Researcher: The target is the DNA-binding protein Fis: MFDQSMTSEALTVTTVTAQDQITQKPLRDSVKASLKNYLGQLNGQEVNDLYELVLAEVEQPLLDMIMQHTRGNQTKAANMMGINRGTLRKKLKKYGMN

The starting nanobody, numbered sequentially rather than by an antibody scheme, is: QVQLQESGGGVVGPGGSLRLACAFSGRSFELLTMAWFRQTPGEERDFVAAISMTGRRTSYGDFVEGRFTITRDNAKNTVNLQMNFLKPEDTADYYCAAERKSISQPPQYYWGQGTQVTVSS

This is the structural model for those sequences.
Amino acid sequence: MFDQSMTSEALTVTTVTAQDQITQKPLRDSVKASLKNYLGQLNGQEVNDLYELVLAEVEQPLLDMIMQHTRGNQTKAANMMGINRGTLRKKLKKYGMN
Amino acid sequence: QVQLQESGGGVVGPGGSLRLACAFSGRSFELLTMAWFRQTPGEERDFVAAISMTGRRTSYGDFVEGRFTITRDNAKNTVNLQMNFLKPEDTADYYCAAERKSISQPPQYYWGQGTQVTVSS
């Protein structure tokens, strides 16, 4: 239905590739979509800890990717994330990444 | 590898107290909702108590009537059940349970092997 030739021609002036056109959905939109689906499936069930559940969904991949990027260097990772090293160590322990 | 191990069961007289403990081994204890259930032979498993991930919310089965208190220690990866004013009808196998919730995937459930509590004269 939609193909990259249509998108590529529309973007010839913008100089984007087909791979750039398969761009990731904005993170905030992905979070909203997941929450909409989750809330729609509750069927009146009481929900607790939703703040912590959502926070964990973002923090875990963030920590995983930054620690991978820095090859385990916690000082560099903390600097990249804009948090102190003690805070980073606490979060890593929380998710069993230490 | 996730494991739950209960301890603290035993024999006590009516009106007595016991403190059950459940030790979790595995990743991310702080992301688990923890609970206690009990079962007597020939009956369905009864809900005893639950505690949220942060410990800010607790819930209890109606039969508890304020006699039990569930707590958790996220630094030690443990959950406890303080049981006071025990009655003969509290005699059961007590099971620790954990739920790992996800907004995007089905929850995962873990069960311990149980610890026996016997309340007798």

Modeller: Every structure and every effect on binding here is a computational prediction, not a measurement.

Researcher: In the binder, CDR2's Ser52 grazes Fis Asp49, and CDR3's Ile103 nestles against Fis Ser34, Tyr38, Leu53 and Glu57. Would S52Y/I103N be preferred over the starting template?

Modeller: No, the template is predicted to bind far better. The mutant has no reliable pose. Polar asparagine may suit that largely hydrophobic helical patch poorly, though tyrosine's bulk could also be responsible.

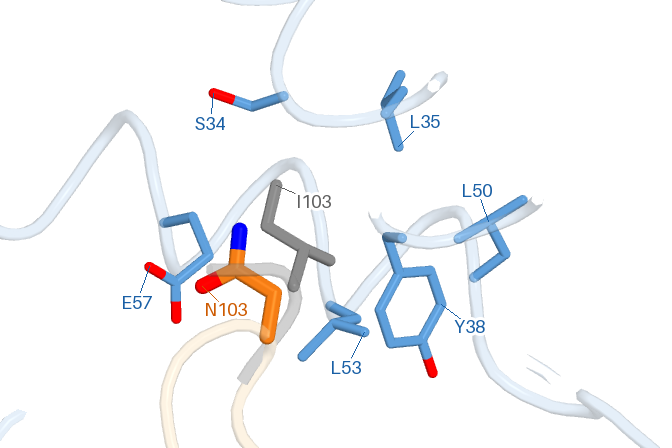
I103N beside Fis Ser34, Tyr38, Leu53 and Glu57, with the old side chain gray, the new one orange and target residues blue. Throughout, dashed lines are the polar contacts of just the one model drawn; the text follows the consensus of the predictions, so the two can differ.

Researcher: In CDR1, Ser28 hydrogen-bonds to the backbone of Fis Tyr95, and Leu31 touches Fis Ala56 and Tyr95. CDR3's Ser102 skims Fis Tyr38 and Glu57. Is S28E/L31T/S102F deleterious?

Modeller: Yes, computed binding is weaker, with no dependable placement. Threonine may cover less of the tyrosine ring than leucine does.

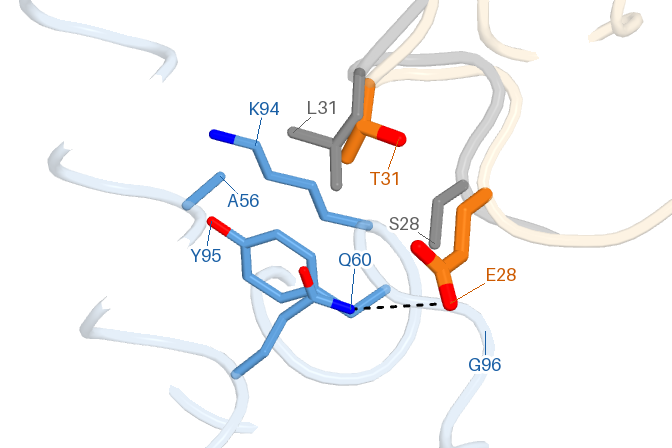
S28E/L31T near Fis Ala56, Lys94 and Tyr95.

Researcher: CDR3's Lys101 rests on Fis Leu53. Would you expect K101W/S102K/I103W, which also replaces both following residues, to destabilise the complex?

Modeller: Yes, severe destabilisation is predicted, and the pose is uncertain. Two tryptophans may be too bulky against the helices.

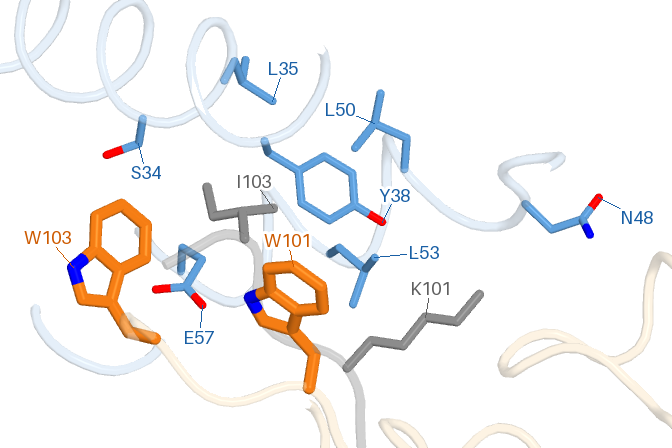
K101W/I103W, overlaid on the template's pose, near Fis Tyr38 and Leu53.

Researcher: In CDR2, Met53 and Thr54 both touch Fis Glu52, and Met53 also holds Fis Asp49 through a backbone hydrogen bond. Is M53H/T54H likely to strengthen binding?

Modeller: No, it probably weakens it greatly. No convincing pose emerges, perhaps because two rings fit this acidic edge badly.

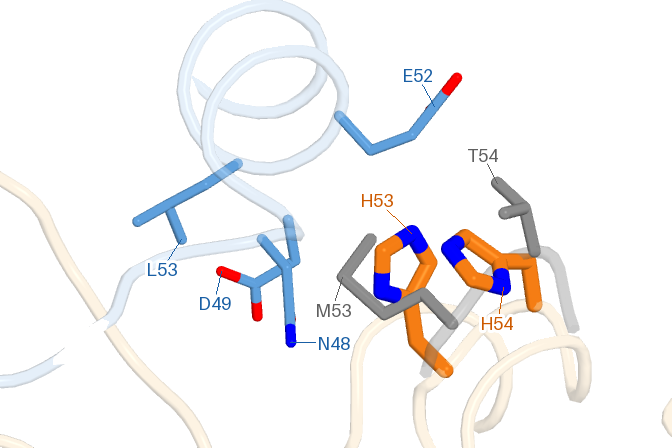
M53H/T54H beside Fis Asp49 and Glu52.

Researcher: CDR2's Arg56 has no lasting contact, Arg57 hydrogen-bonds to Fis Asn48, and Ser102 still skims the target. Would R56K/R57H/S102R be preferred?

Modeller: Yes, it is predicted to bind better and becomes the template. His57 touches Fis Asn48 without that bond, Lys56 stays free, and Arg102 only brushes Fis Tyr38 and Glu57. The pose shifts: Leu31 leaves Fis Ala56, while binder Ser52 and Thr54 gain hydrogen bonds to Fis Asp49. Those bonds may explain the gain, but no single swap can be credited.

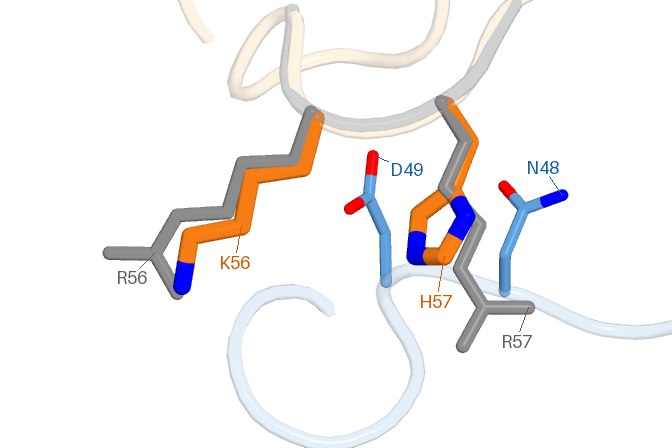
R56K/R57H near Fis Asn48 and Asp49, with the old binder overlaid on the new pose.

Researcher: Thr54 now bonds to Fis Asp49, His57 touches Fis Asn48, and Lys101 meets Fis Leu53. Is T54D/H57R/K101R deleterious?

Modeller: Yes, strongly so in the prediction, leaving no trustworthy pose. Aspartate at 54 would face the target's Asp49 and Glu52, so repulsion is plausible.

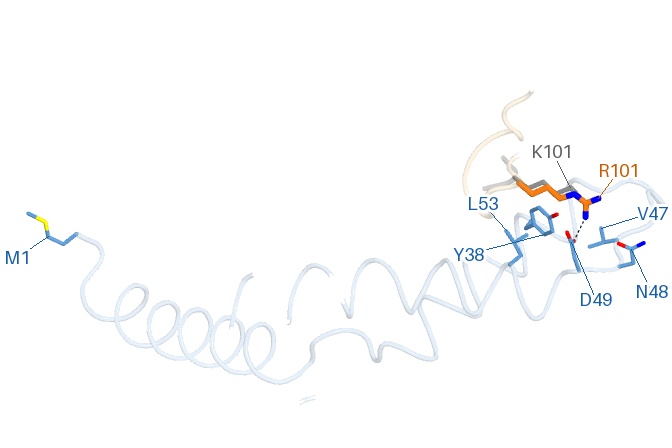
K101R near Fis Tyr38, Asp49 and Leu53.

Researcher: Leu31 leans on Fis Tyr95, while CDR3's Tyr109 has no stable contact. Would L31A/Y109K destabilise the complex?

Modeller: Yes, it is likely much less stable, and its placement is unresolved. Alanine may be too short to reach the target's ring.

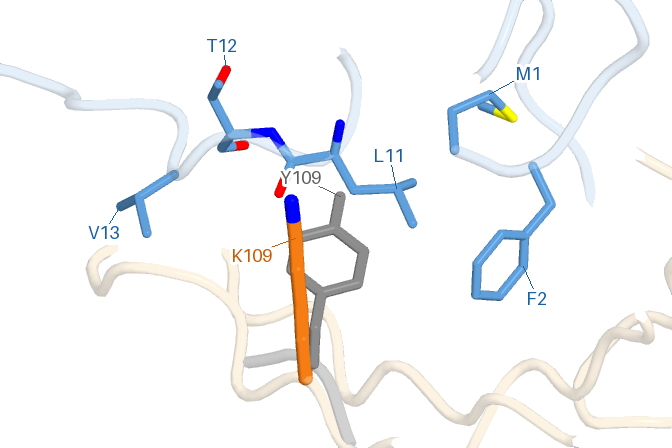
Y109K, overlaid on the template's pose, near Fis Met1 and Phe2.

Researcher: CDR1's Arg27 lies against Fis Gly96, and Met53 against Fis Asp49 and Glu52. Is R27Y/M53Q likely to strengthen binding?

Modeller: No, it probably weakens it. Tyr27 keeps its contact, Gln53 keeps the backbone bond, and Leu31 regains Fis Ala56. However, both Gln53 and Thr54 lose Fis Glu52, suggesting that methionine fits better there.

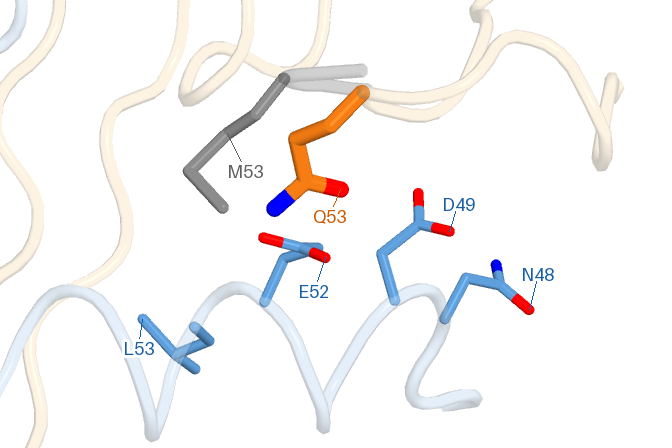
M53Q beside Fis Asp49 and Glu52.

Researcher: Ser28 bonds to the backbone of Fis Tyr95, and CDR1's Thr33 makes no consistent contact. Would S28D/T33P be preferred?

Modeller: No, the template is expected to bind far better, and the mutant finds no credible pose. Aspartate cannot donate serine's hydrogen bond, and proline may distort the loop.

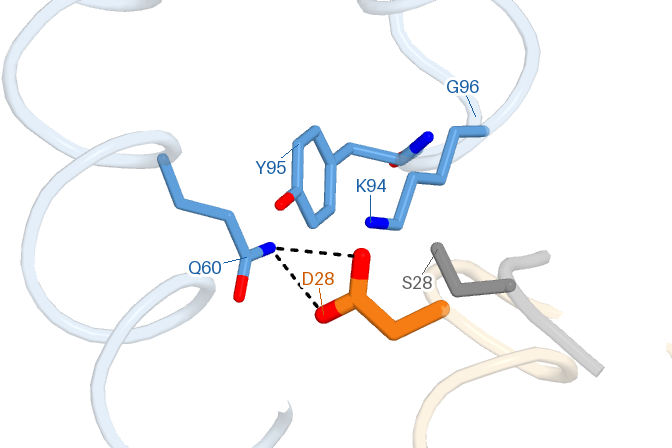
S28D near Fis Lys94, Tyr95 and Gly96.

Researcher: Arg27 still touches Fis Gly96, and CDR3's Ser104 grazes Fis Ser34. Is R27W/S104G deleterious?

Modeller: No, it is predicted to be advantageous, and both swaps join the template. Trp27 only grazes Fis Gly96, Gly104 makes no lasting contact, and Thr54 loses Fis Glu52. But Arg102 now forms a salt bridge with Fis Glu57. Glycine's flexibility may let CDR3 settle, though its effect isn't isolated.

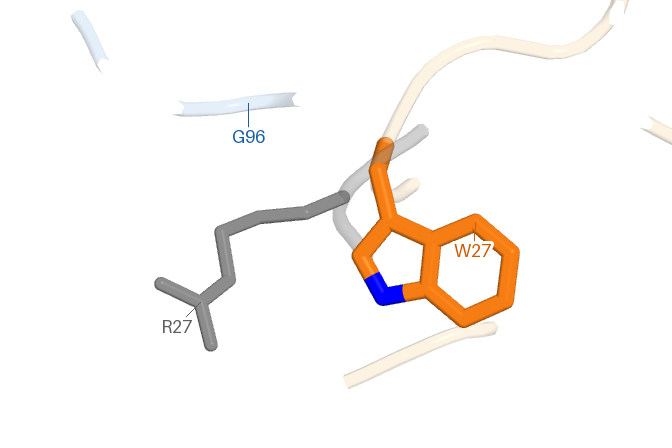
R27W beside Fis Gly96.

Researcher: In this template, CDR3's Ala98 brushes Fis Phe2, while Tyr109 bonds to the backbone of Fis Met1 and touches Fis Phe2 and Met6. Would A98I/Y109V destabilise the complex?

Modeller: Yes, that is the prediction. Neither new residue holds the target, and the pose moves. Thr54 regains Fis Glu52, but binder Glu30 loses Fis Lys94 and binder Arg100 loses its bond to Fis Gln60. Valine probably lacks tyrosine's reach.

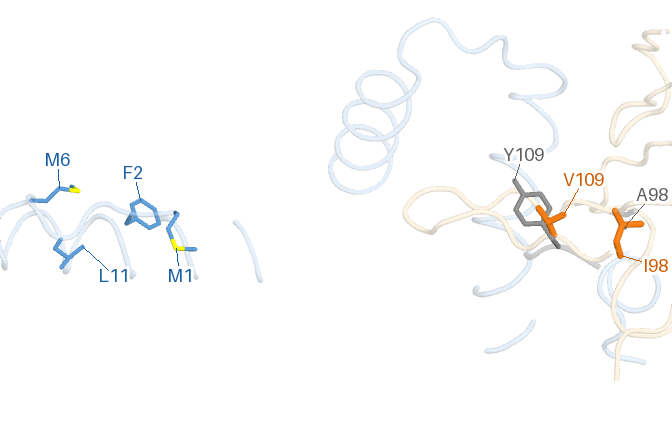
A98I/Y109V near Fis Met1, Phe2 and Met6.

Researcher: CDR3's Glu99 contacts Fis Met1 and Phe2, and Arg102 pairs with Fis Glu57. Ile103 now also touches Fis Val54, and its backbone bonds to Fis Glu57. Is E99Y/R102S/I103L likely to strengthen binding?

Modeller: No, it probably weakens it sharply, with no reliable pose. Serine cannot form the salt bridge, which may be part of the cost.

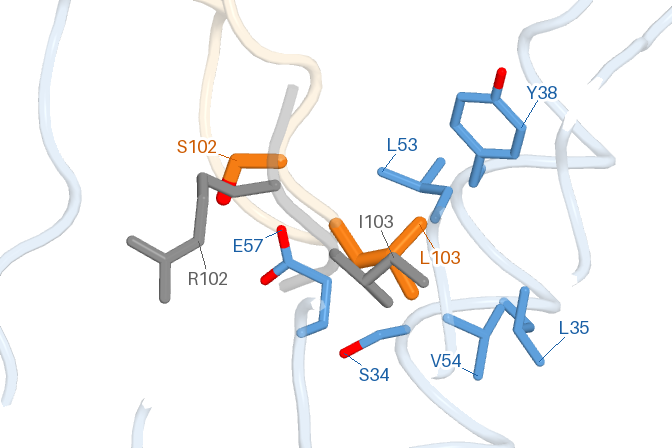
R102S/I103L near Fis Tyr38, Leu53 and Glu57.

Researcher: Ser28 now bonds to the backbone of Fis Lys94, Leu31 touches Fis Tyr95, and Ile103 fills its helical patch. Would S28D/L31I/I103Y be preferred?

Modeller: No, predicted binding is far poorer and the pose is uncertain. Tyrosine may overfill the patch, although the CDR1 swaps could contribute.

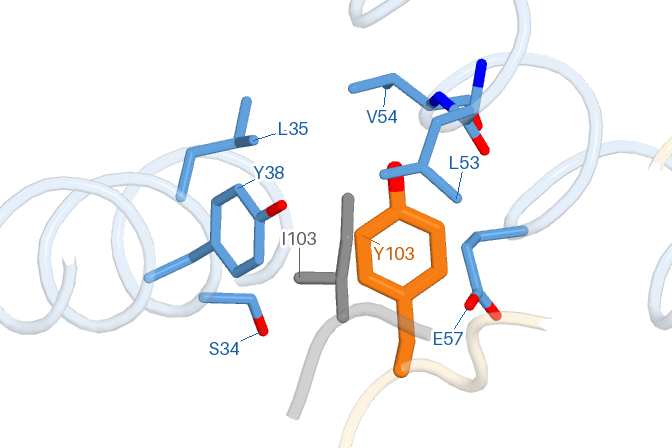
I103Y, overlaid on the template's pose, near Fis Tyr38, Leu53 and Val54.

Researcher: CDR1's Ala35 touches Fis Phe2, which CDR2's Ser59 skims, and Met53 holds Fis Asp49 and Glu52. Is A35F/M53R/S59L deleterious?

Modeller: Yes, heavily, according to the prediction, and no firm pose appears. Arginine might seem suited to the acidic residues, but three larger side chains could crowd the interface.

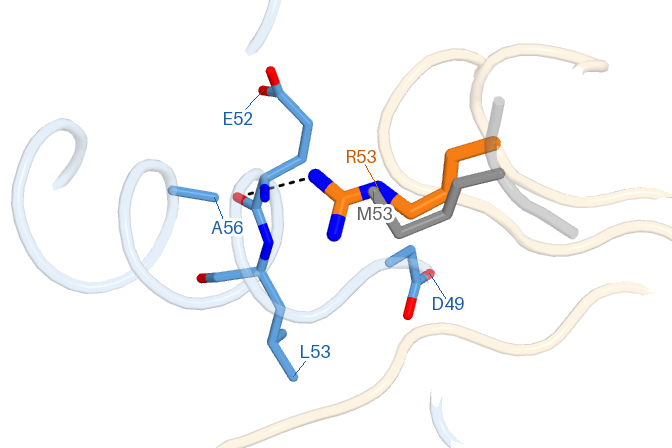
M53R near Fis Asp49, Glu52 and Leu53.

Researcher: Ala35 meets Fis Phe2, and Ser52 hydrogen-bonds to Fis Asp49. Would A35V/S52D destabilise the complex?

Modeller: Yes, a large loss of stability is expected. The pose shifts, Val35 loses contact, and Asp52 only skims Fis Asn48 and Asp49. Lys101 gains a salt bridge to Fis Asp49, but Met53 and Thr54 lose their bonds to it. The two aspartates probably repel each other.

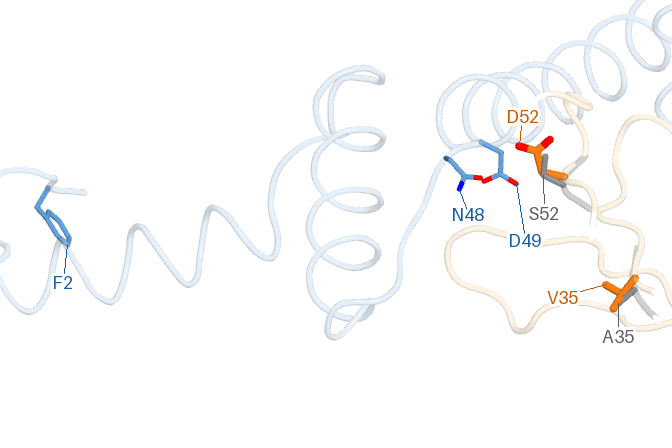
A35V/S52D near Fis Phe2, Asn48 and Asp49.

Researcher: Thr54 bonds to Fis Asp49 through both backbone and side chain, and Ile103 sits against the helices. Is T54I/I103L likely to strengthen binding?

Modeller: No, it probably weakens it greatly. Leu103 keeps most contacts, trading Fis Ser34 for Leu35, but Ile54 touches only Fis Glu52. In the shifted pose, binder Ser52 and His57 also lose their bonds to Fis Asp49 and Asn48. That points toward threonine's missing hydroxyl, without clearing leucine.

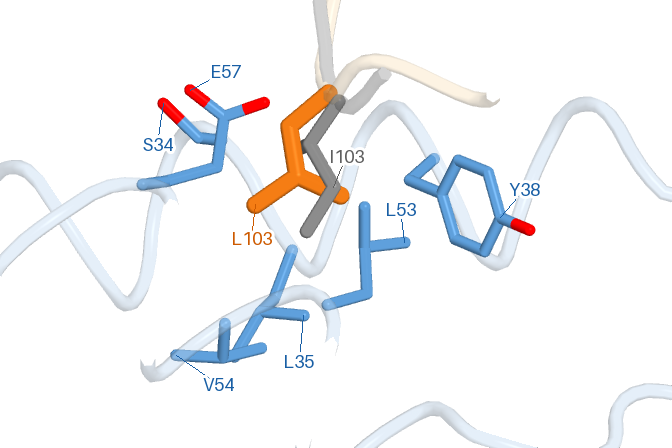
I103L near Fis Leu35, Tyr38, Leu53 and Glu57.

Researcher: CDR1's Glu30 touches Fis Lys94, Ile103 spans its patch, and Tyr109 holds the target's N-terminus. Would E30D/I103V/Y109N be preferred?

Modeller: No, the template is predicted to bind better. Asp30 and Asn109 lose contact, Val103 gives up Fis Ser34 and Val54, and Lys101 leaves Fis Leu53 as the pose moves. All three replacements may simply be too small.

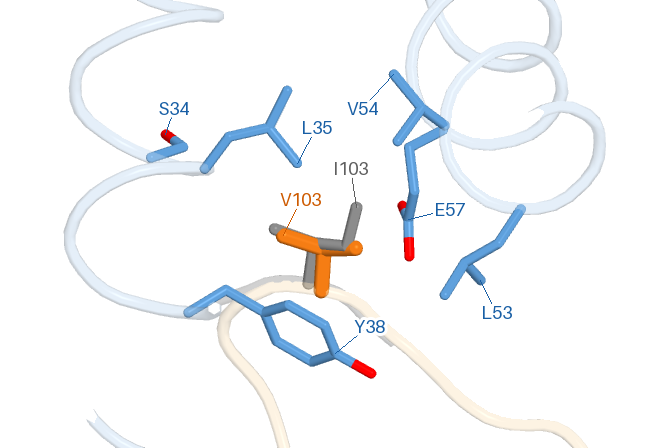
I103V near Fis Tyr38, Leu53 and Glu57.

Researcher: Ala35 and Tyr109 both touch Fis Phe2, and Arg102 pairs with Fis Glu57. Is A35F/R102D/Y109Q deleterious?

Modeller: Yes, computed binding is much weaker. Phe35 and Gln109 make no lasting contact, and the shifted pose loses the His57 bond to Fis Asn48 and the Lys101 contact with Fis Leu53. Asp102 sits close to Fis Glu57, probably turning attraction into repulsion.

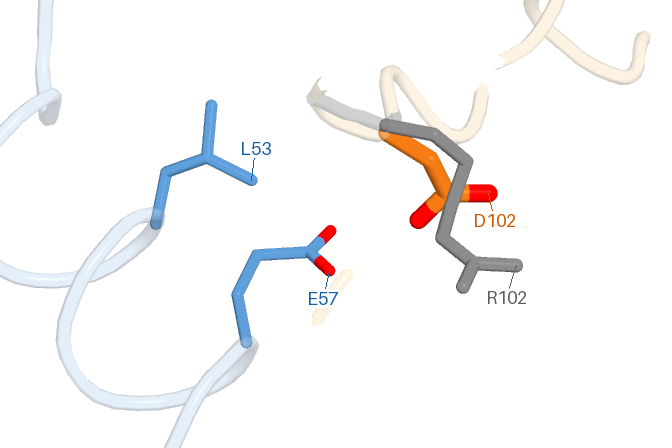
R102D beside Fis Leu53 and Glu57.

Researcher: Ser28 touches Fis Lys94 and bonds to its backbone, while CDR1's Leu32 has no stable contact. Would S28M/L32V destabilise the complex?

Modeller: No, the complex is likely stabilised, and this becomes the template. Neither new residue holds the target, so serine's bond appears dispensable. The pose shifts, with Thr54 regaining Fis Glu52 and His57 losing its bond to Fis Asn48. These contacts don't explain the gain.

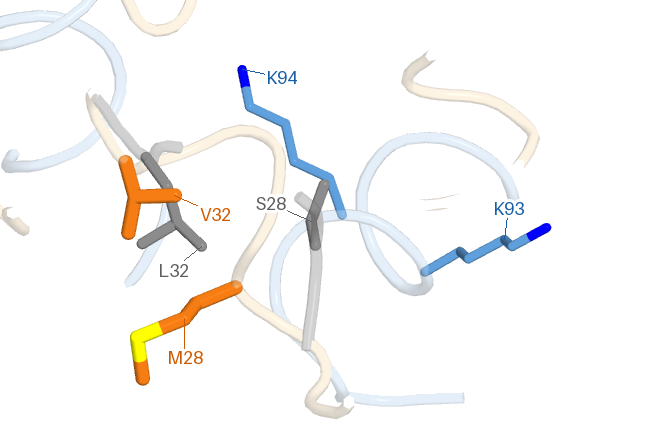
S28M/L32V near Fis Lys93 and Lys94.

Researcher: Which design is best overall?

Modeller: The one carrying R27W/S28M/L32V/R56K/R57H/S102R/S104G. It is predicted to bind far better than the start, with a moderately confident interface.

Its sequence is: QVQLQESGGGVVGPGGSLRLACAFSGWMFELVTMAWFRQTPGEERDFVAAISMTGKHTSYGDFVEGRFTITRDNAKNTVNLQMNFLKPEDTADYYCAAERKRIGQPPQYYWGQGTQVTVSS

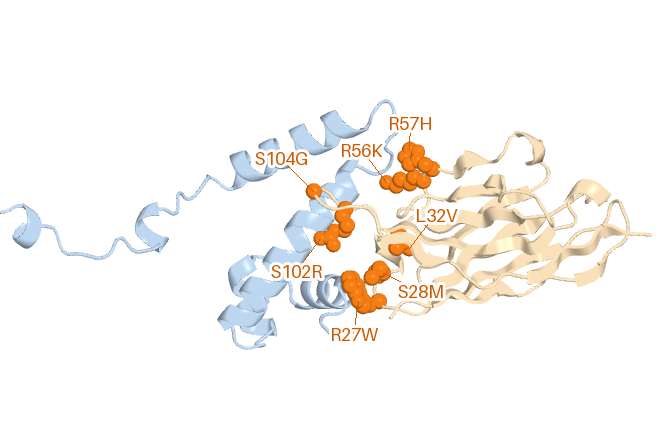
The final complex, with Fis pale blue, the binder pale orange and changed side chains as orange spheres.

Researcher: What does this target want from a binder?

Modeller: Every mutant combines swaps, so individual preferences are inferences. In CDR3, the predictions favor isoleucine at 103 against Fis Tyr38, Leu53 and Val54, and a positive charge at 102 facing Fis Glu57. Binder Lys101 and Arg100 add contacts with Fis Leu53 and Gln60.

In CDR2, they favor small hydroxyl side chains at 52 and 54 bonding to Fis Asp49, with methionine between them against Fis Glu52. In CDR1, Trp27 and Leu31 meet Fis Tyr95, and Glu30 reaches Fis Lys94.

They disfavor acidic residues at binder positions 28, 52, 54 and 102, bulky rings at 103, and shorter side chains at 31. Mutants replacing Ala35 or Tyr109 also fare worse, although neither residue features in the final interface.